# Side-chain preferences in a minibinder for quinol monooxygenase YgiN

The target is the quinol monooxygenase YgiN from Jiangella.

Target sequence: MSEPFIFVSNHRVKEGRLEELCRLCREYADFVEANEPRAMGFRLSIDDDGPRLSHIIVQPDAAAMDEHLKMAHERIGAALELVDTTSVEVYGQPGPLLAEALRHNADMGVPVAIASERLGGFARPVAA

Starting binder sequence: MKEETEKKIEELLEKLKNTDDIEEAKKIAKELVKVLKGAKFIPESLAEKVLEVVRHVRKKYANNPDNQELPSSLYQASMYALILLIIIKEKQ

Modelled complex:
């Protein structure tokens, strides 16, 4: 059984772009729900004191995360134009595509943390 | 034609590398983002060149107190170039 893979990023919303971002995020989440059946969890949230956008993805494995990058790249790009990324955290061993994206983020000065050593945990399948 | 898009990207990269005016660099980086966002395909070597030039320019202005506009545009250009490179490698 594949080890759960968790991706977390945080973003500062650019001045004047919050309403547009919220609309794009709702569309993005709908797209992922409709088109990425392997994704185990997907959350986009704006903090109450705003504006900070938090993006959390739970995948069954690193390959599913790489497929997300391929399938959703247009929506990811559109959302990234409206924010400045302030941190990225990965729990698991990233696949080749995400690893390149993480290196790119680090090269641009974004704090990146990769916690690939698993001390324990589980992901429970949803019962039908 | 994809060849026209490639020539435009190469032109923008050369201008971006050679300018010493941060306000001009901001304008060039925004245009580079626009062109890369609209591209469906570019040669692998060109995508890698975008990543290299953007990294270099980010370092060139690293000690300049500025708003986040230039770093943000450089980040976006690199992200679109990375996406294009990923698509290219997937086809291989």
């Amino acid at each position: 059984m594949s080890e759960p893979f968790i991706f977390v990023s945080n973003h500062r919303v650019k001045e004047g772009r919050l309403e547009e971002l919220c609309r794009l995020c709702r569309e993005y989440a709908d797209f992922v729900e409709a088109n990425e059946p392997r994704a185990m969890g997907f959350r986009l949230s704006i903090d109450d004191d705003g504006p900070r956008l938090s993006h959390i993805i739970v995948q069954p494995d690193a390959a599913a995360m790489d497929e997300h990058l391929k399938m959703a790249h247009e929506r990811i790009g559109a959302a990234l134009e409206l924010v400045d990324t302030t941190s990225v955290e990965v729990y698991g061993q990233p696949g080749p595509l995400l690893a390149e994206a993480l290196r790119h983020n680090a090269d641009m000065g974004v704090p990146v943390a990769i916690a690939s050593e698993r001390l324990g945990g589980f992901a429970r399948p949803v019962a039908a | 034609m994809k060849e026209e898009t490639e020539k435009k990207i190469e032109e923008l990269l050369e201008k971006l590398k050679n300018t010493d005016d941060i306000e001009e660099a901001k304008k060039i980086a925004k245009e580079l983002v626009k062109v890369l966002k609209g591209a469906k395909f570019i040669p692998e070597s060109l995508a890698e060149k975008v990543l290299e030039v953007v990294r270099h320019v980010r370092k060139k202005y690293a000690n300049n107190p500025d708003n986040q506009e230039l770093p943000s545009s450089l980040y976006q250009a690199s992200m679109y170039a990375l996406i294009l490179l990923i698509i290219i490698k997937e086809k291989q």

All structures and outcomes below come from computation, so they reflect predicted rather than measured binding.

## The target-facing side of helix 4

The first candidate carries Y75A. The binder's Tyr75, in helix 4, hydrogen-bonds to the target's Asn105 and rests against Asn105 and Met108. With this mutation, predicted association is disfavored relative to the starting design, which remains the running best. No reliable binding arrangement emerges. Alanine lacks both the ring and the hydroxyl, and either loss could matter.

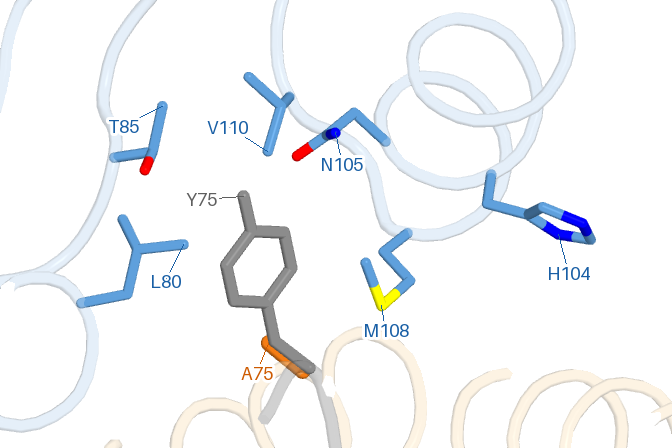
Y75A near the target's Thr85, Asn105 and Met108, with the old side chain in gray, the new one in orange and target residues in blue. Only one of the repeated predictions is pictured each time, with dashes for its possible hydrogen bonds; the description keeps to bonds found in a majority of the models.

S72K replaces a helix 4 serine that hydrogen-bonds to the target's Lys14. Introducing it decreases predicted affinity, and it is set aside. The binder's placement becomes uncertain, plausibly because a long, positively charged side chain now faces another lysine.

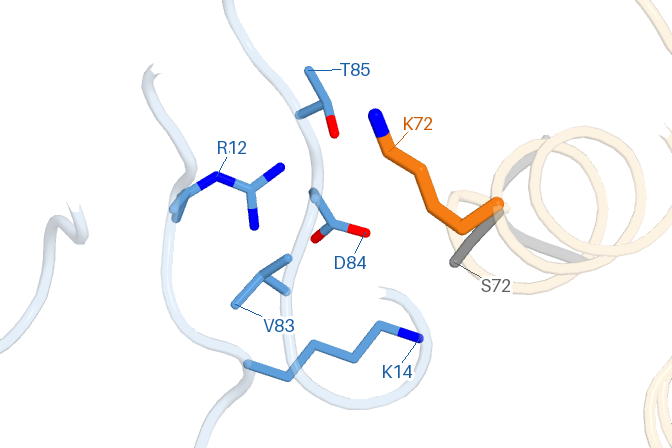
S72K beside the target's Arg12, Lys14 and Asp84.

I83A shortens an isoleucine that leans on the target's His73. With it, the binder is expected to track the running best closely, and Ile83 is retained. Alanine still reaches His73, while the binder's Tyr75 gains packing and a hydrogen bond with the target's Thr85, and its Tyr80 settles against Glu81. The bulk of isoleucine appears dispensable here.

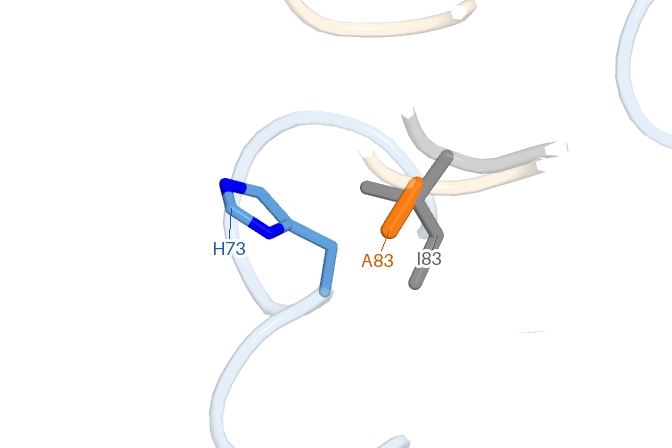
I83A next to the target's His73.

S78R alters a serine that only grazes the target's Met108. Benchmarked against the running best, the variant ranks lower for predicted binding and is dropped. The complex cannot be modelled with confidence. A likely explanation is that the space between helix 4 and the target is too tight for arginine.

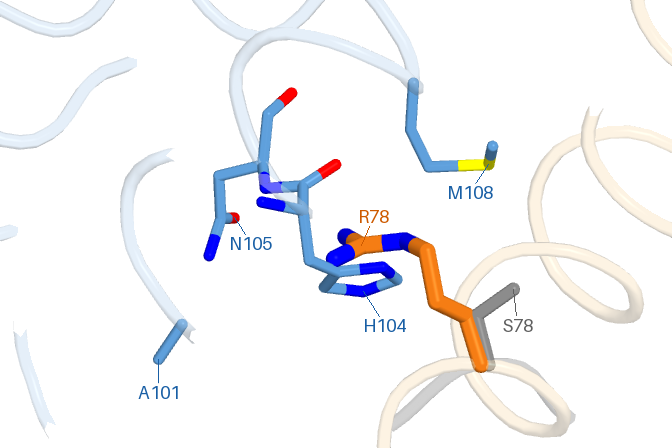
S78R, superimposed on the earlier design's pose, near the target's Ala101, His104, Asn105 and Met108.

Y75T/I86W changes both the tyrosine that engages the target's Asn105 and Met108 and an isoleucine lying against its Leu97. When the pair is applied, modelled binding weakens, and neither mutation is kept. No dependable pose is found. Losing the tyrosine could suffice, as Y75A suggests, so the effect of tryptophan remains unknown.

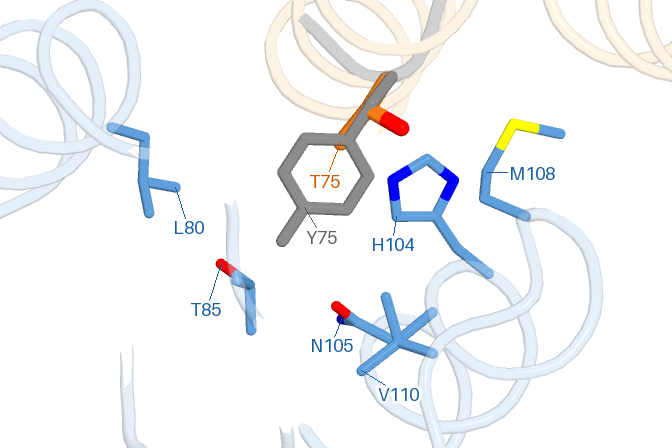
Y75T, overlaid on the earlier design's pose, near the target's Thr85, Asn105 and Met108.

## Contacts with the target's Lys70 to Glu81 stretch

Y80F/E90A alters two polar groups on helix 4. Tyr80 sits against the target's Gly77 and hydrogen-bonds to Glu81, while Glu90 forms a salt bridge with Lys70. For the binder carrying both, predicted association is favored, making it the running best. Phe80 covers Gly77 and Glu81, and Ala90 still touches Lys70. Elsewhere, the binder's Tyr75 adds contacts with Thr85 and Val110, including a hydrogen bond to the former, and its Arg55 no longer lies near the like-charged Arg103. Exposed polar interactions may barely repay the cost of shedding water, though neither mutation can be credited alone.

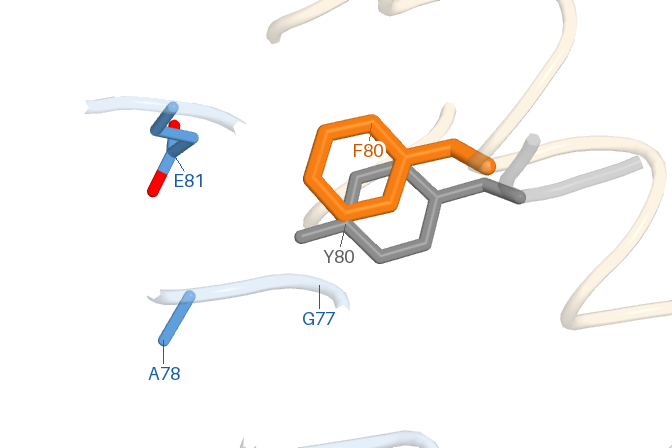
Y80F beside the target's Gly77, Ala78 and Glu81.

F80Q exchanges that new ring, which lies over the target's Gly77 and Glu81, for an amide. The mutation sharply decreases predicted affinity, so Phe80 stays. The binder has no well-defined placement. Glycine leaves a flat patch on a helix, which tyrosine or phenylalanine can probably cover better than flexible, polar glutamine.

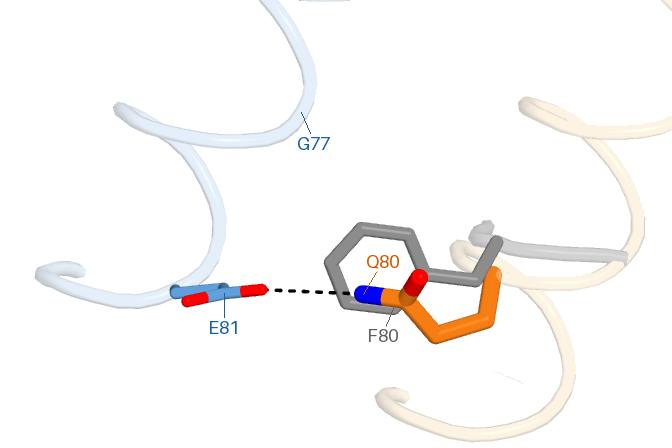
F80Q facing the target's Gly77 and Glu81.

## Helices 3 and 4 along the target's Glu100 to Met108 stretch

E48Y/K59Y replaces two charged residues of helix 3, neither in consistent contact with the target. With both included, the binder is expected to outbind the running best by a wide margin and takes its place. Tyr48 lies against the target's Glu100 and hydrogen-bonds to it, whereas Tyr59 makes no lasting contact, and the binder's Ile83 leaves His73. Trading a potentially repulsive carboxylate for a hydrogen-bonding ring near Glu100 is the likelier cause, although the mutations are not tested separately.

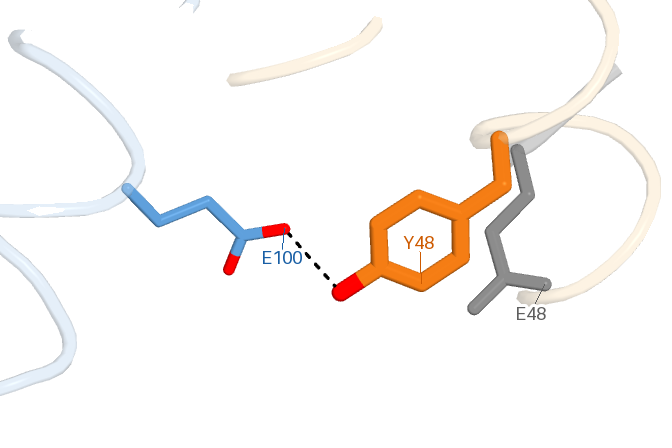
E48Y next to the target's Glu100.

M79Q changes a helix 4 methionine that now rests on the target's Leu80 and Asn105. The variant ranks higher for predicted binding and becomes the running best. Gln79 gives up that packing and hydrogen-bonds to Asn105. An amide of similar length to methionine seems to suit this polar neighbor better.

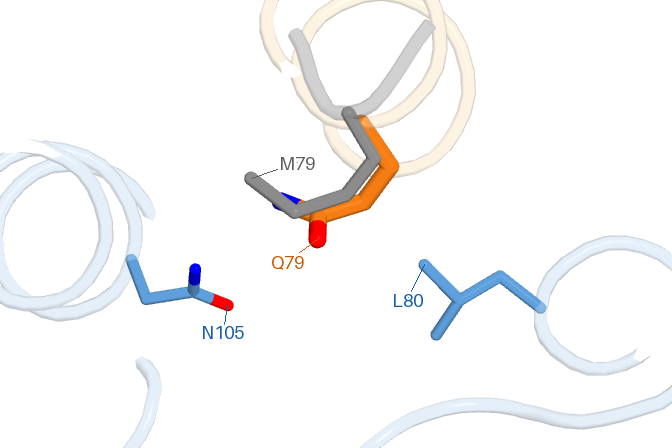
M79Q near the target's Leu80 and Asn105.

In S72D/L82F, the serine being replaced now hydrogen-bonds to the target's Asp84, and the leucine, also in helix 4, nestles against Ala101 and His104. Modelled binding weakens greatly, and the candidate is discarded. Asp72 has no stable partner, while Phe82 keeps leucine's contacts and adds Glu100. The binder also loses hydrogen bonds from Gln76 to Lys14 and from Gln79 to Asn105, along with Ile83's packing on Ile76. Repulsion from Asp84, displacement of the helix by the larger ring, or both could be responsible.

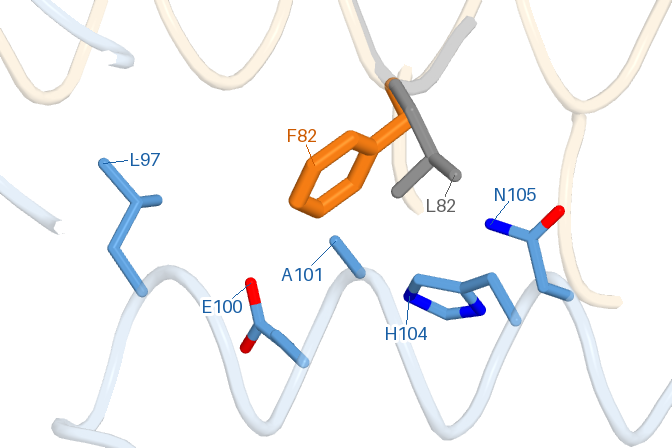
L82F among the target's Leu97, Glu100, Ala101 and His104.

R58Y replaces a helix 3 arginine that lies against the target's Met108 and hydrogen-bonds to its backbone. Predicted association is on par with the running best, which keeps Arg58. Tyrosine reproduces both interactions. The binder's Tyr59 also meets Asp107 and bonds to its backbone, while Ser78 loses touch with Met108. Reach and a hydrogen-bond donor seem more important at position 58 than charge.

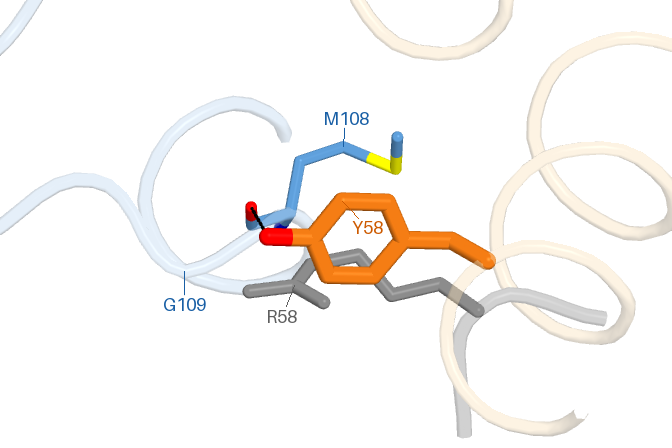
R58Y beside the target's Met108 and Gly109.

## The periphery of the interface

K91N alters a lysine near the end of helix 4 that has no regular partner on the target. It leaves predicted affinity essentially unchanged and is not adopted. Asparagine is equally unengaged, as expected for a position outside the interface.

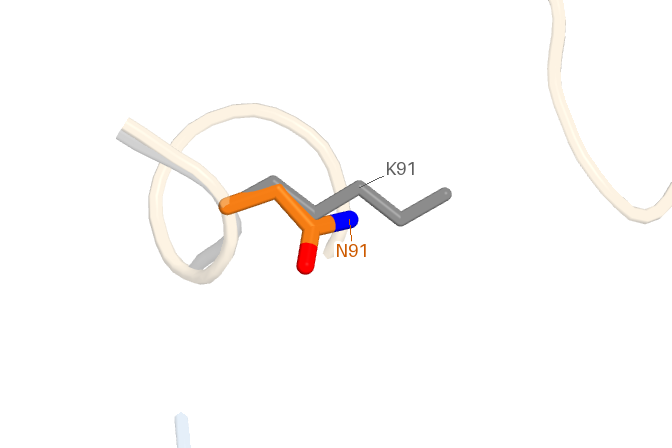
K91N, with no target residue near enough to be drawn.

## Around the target's Met108 and His73

S78L enlarges the helix 4 serine, which in the running best sits against the target's Met108. With leucine included, the binder is expected to underperform badly, and Ser78 is retained. No convincing complex is obtained. Because both charged arginine and nonpolar leucine are disfavored, size is the probable limit.

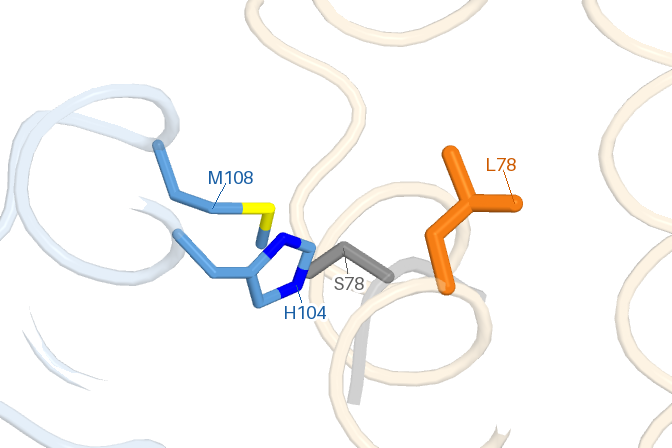
S78L near the target's His104 and Met108.

V54T/Y75E changes two residues that touch the target's Met108. Val54 approaches it from helix 3, and Tyr75 additionally contacts Val110 and hydrogen-bonds to Thr85 and Asn105. The variant ranks far lower for predicted binding and is not carried forward. Its position on the target is unresolved. Both mutations put polar groups beside a hydrophobic methionine, which is probably costly, but their shares cannot be separated.

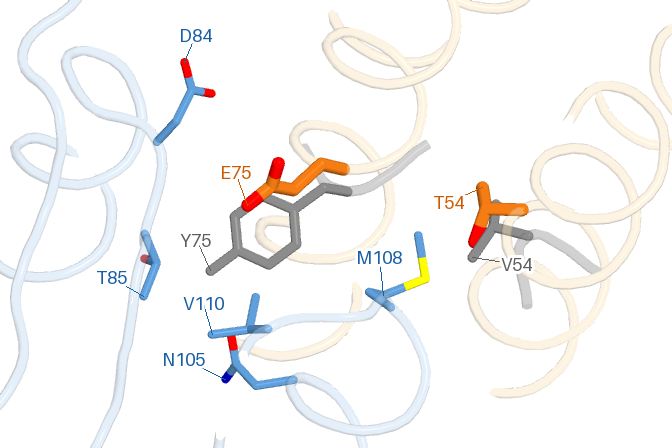
V54T/Y75E near the target's Asp84, Thr85, Asn105, Met108 and Val110.

L51M/R58Q modifies helix 3, where Leu51 rests on the target's His104 and Arg58 contacts both Met108 and its backbone. Modelled binding weakens, leaving the running best in place. Met51 and Gln58 preserve the packing, and the binder's Phe80 regains contact with Gly77, but the backbone hydrogen bond disappears. That loss would fit the tolerance of tyrosine, which keeps the bond, although Met51 may also contribute.

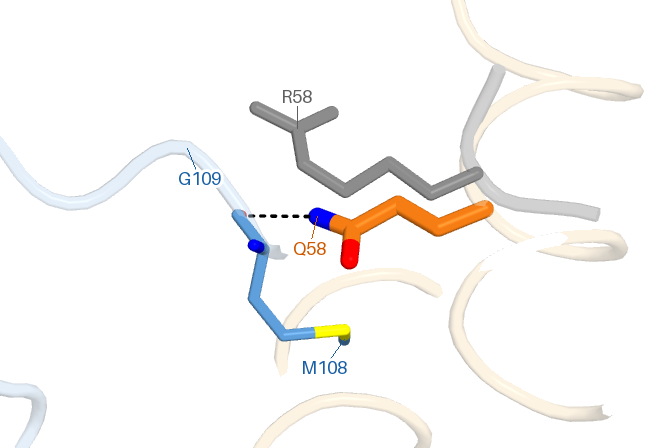
R58Q beside the target's Met108 and Gly109.

I87Q replaces a helix 4 isoleucine lying against the target's His73. Predicted association is favored over the running best, and the mutation is kept. Gln87 still touches His73, while the binder's Ser72 loses its hydrogen bond to Asp84. These contacts do not explain the gain.

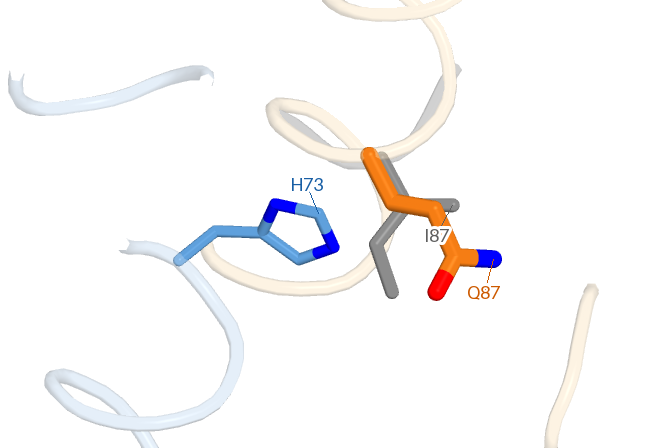
I87Q next to the target's His73.

## What the target favors

The best design overall carries E48Y/K59Y/M79Q/Y80F/I87Q/E90A. Its interface is modelled with confidence, and its predicted binding is far better than that of the starting design.

Final binder sequence: MKEETEKKIEELLEKLKNTDDIEEAKKIAKELVKVLKGAKFIPESLAYKVLEVVRHVRYKYANNPDNQELPSSLYQASQFALILLIQIKAKQ

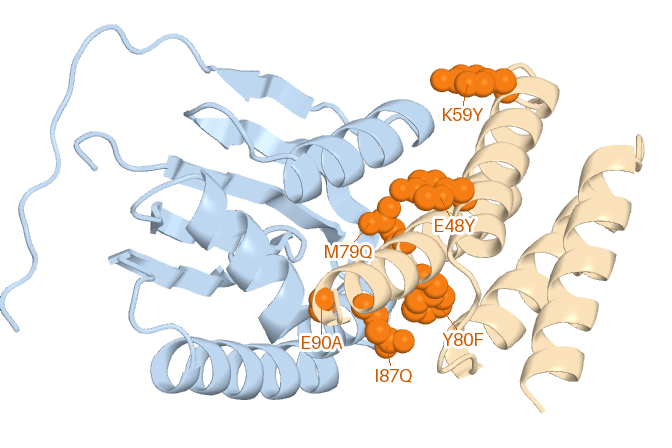
The final complex, with the target in pale blue, the binder in pale orange and side chains that differ from the start as orange spheres.

The predictions favor a binder that surrounds the target's Met108 with tyrosine at position 75, a small residue such as serine at 78, and a long hydrogen-bond donor, arginine or tyrosine, at 58. They also favor an aromatic ring at 80 by the target's Gly77 and Glu81, glutamine at 79 to pair with Asn105, and glutamine over isoleucine at 87 beside His73. Tyrosine at 48, facing Glu100, probably helps, though it is tested only alongside Tyr59. The binder's Leu51, Val54 and Leu82 supply nonpolar packing, but their importance is not isolated.

There is latitude at binder positions 83 and 91, and the salt bridge from position 90 appears unnecessary. The predictions argue against enlarging Ser78, giving up the ring at 75 or 80, and placing lysine, or possibly aspartate, at 72, where the target presents both Lys14 and Asp84.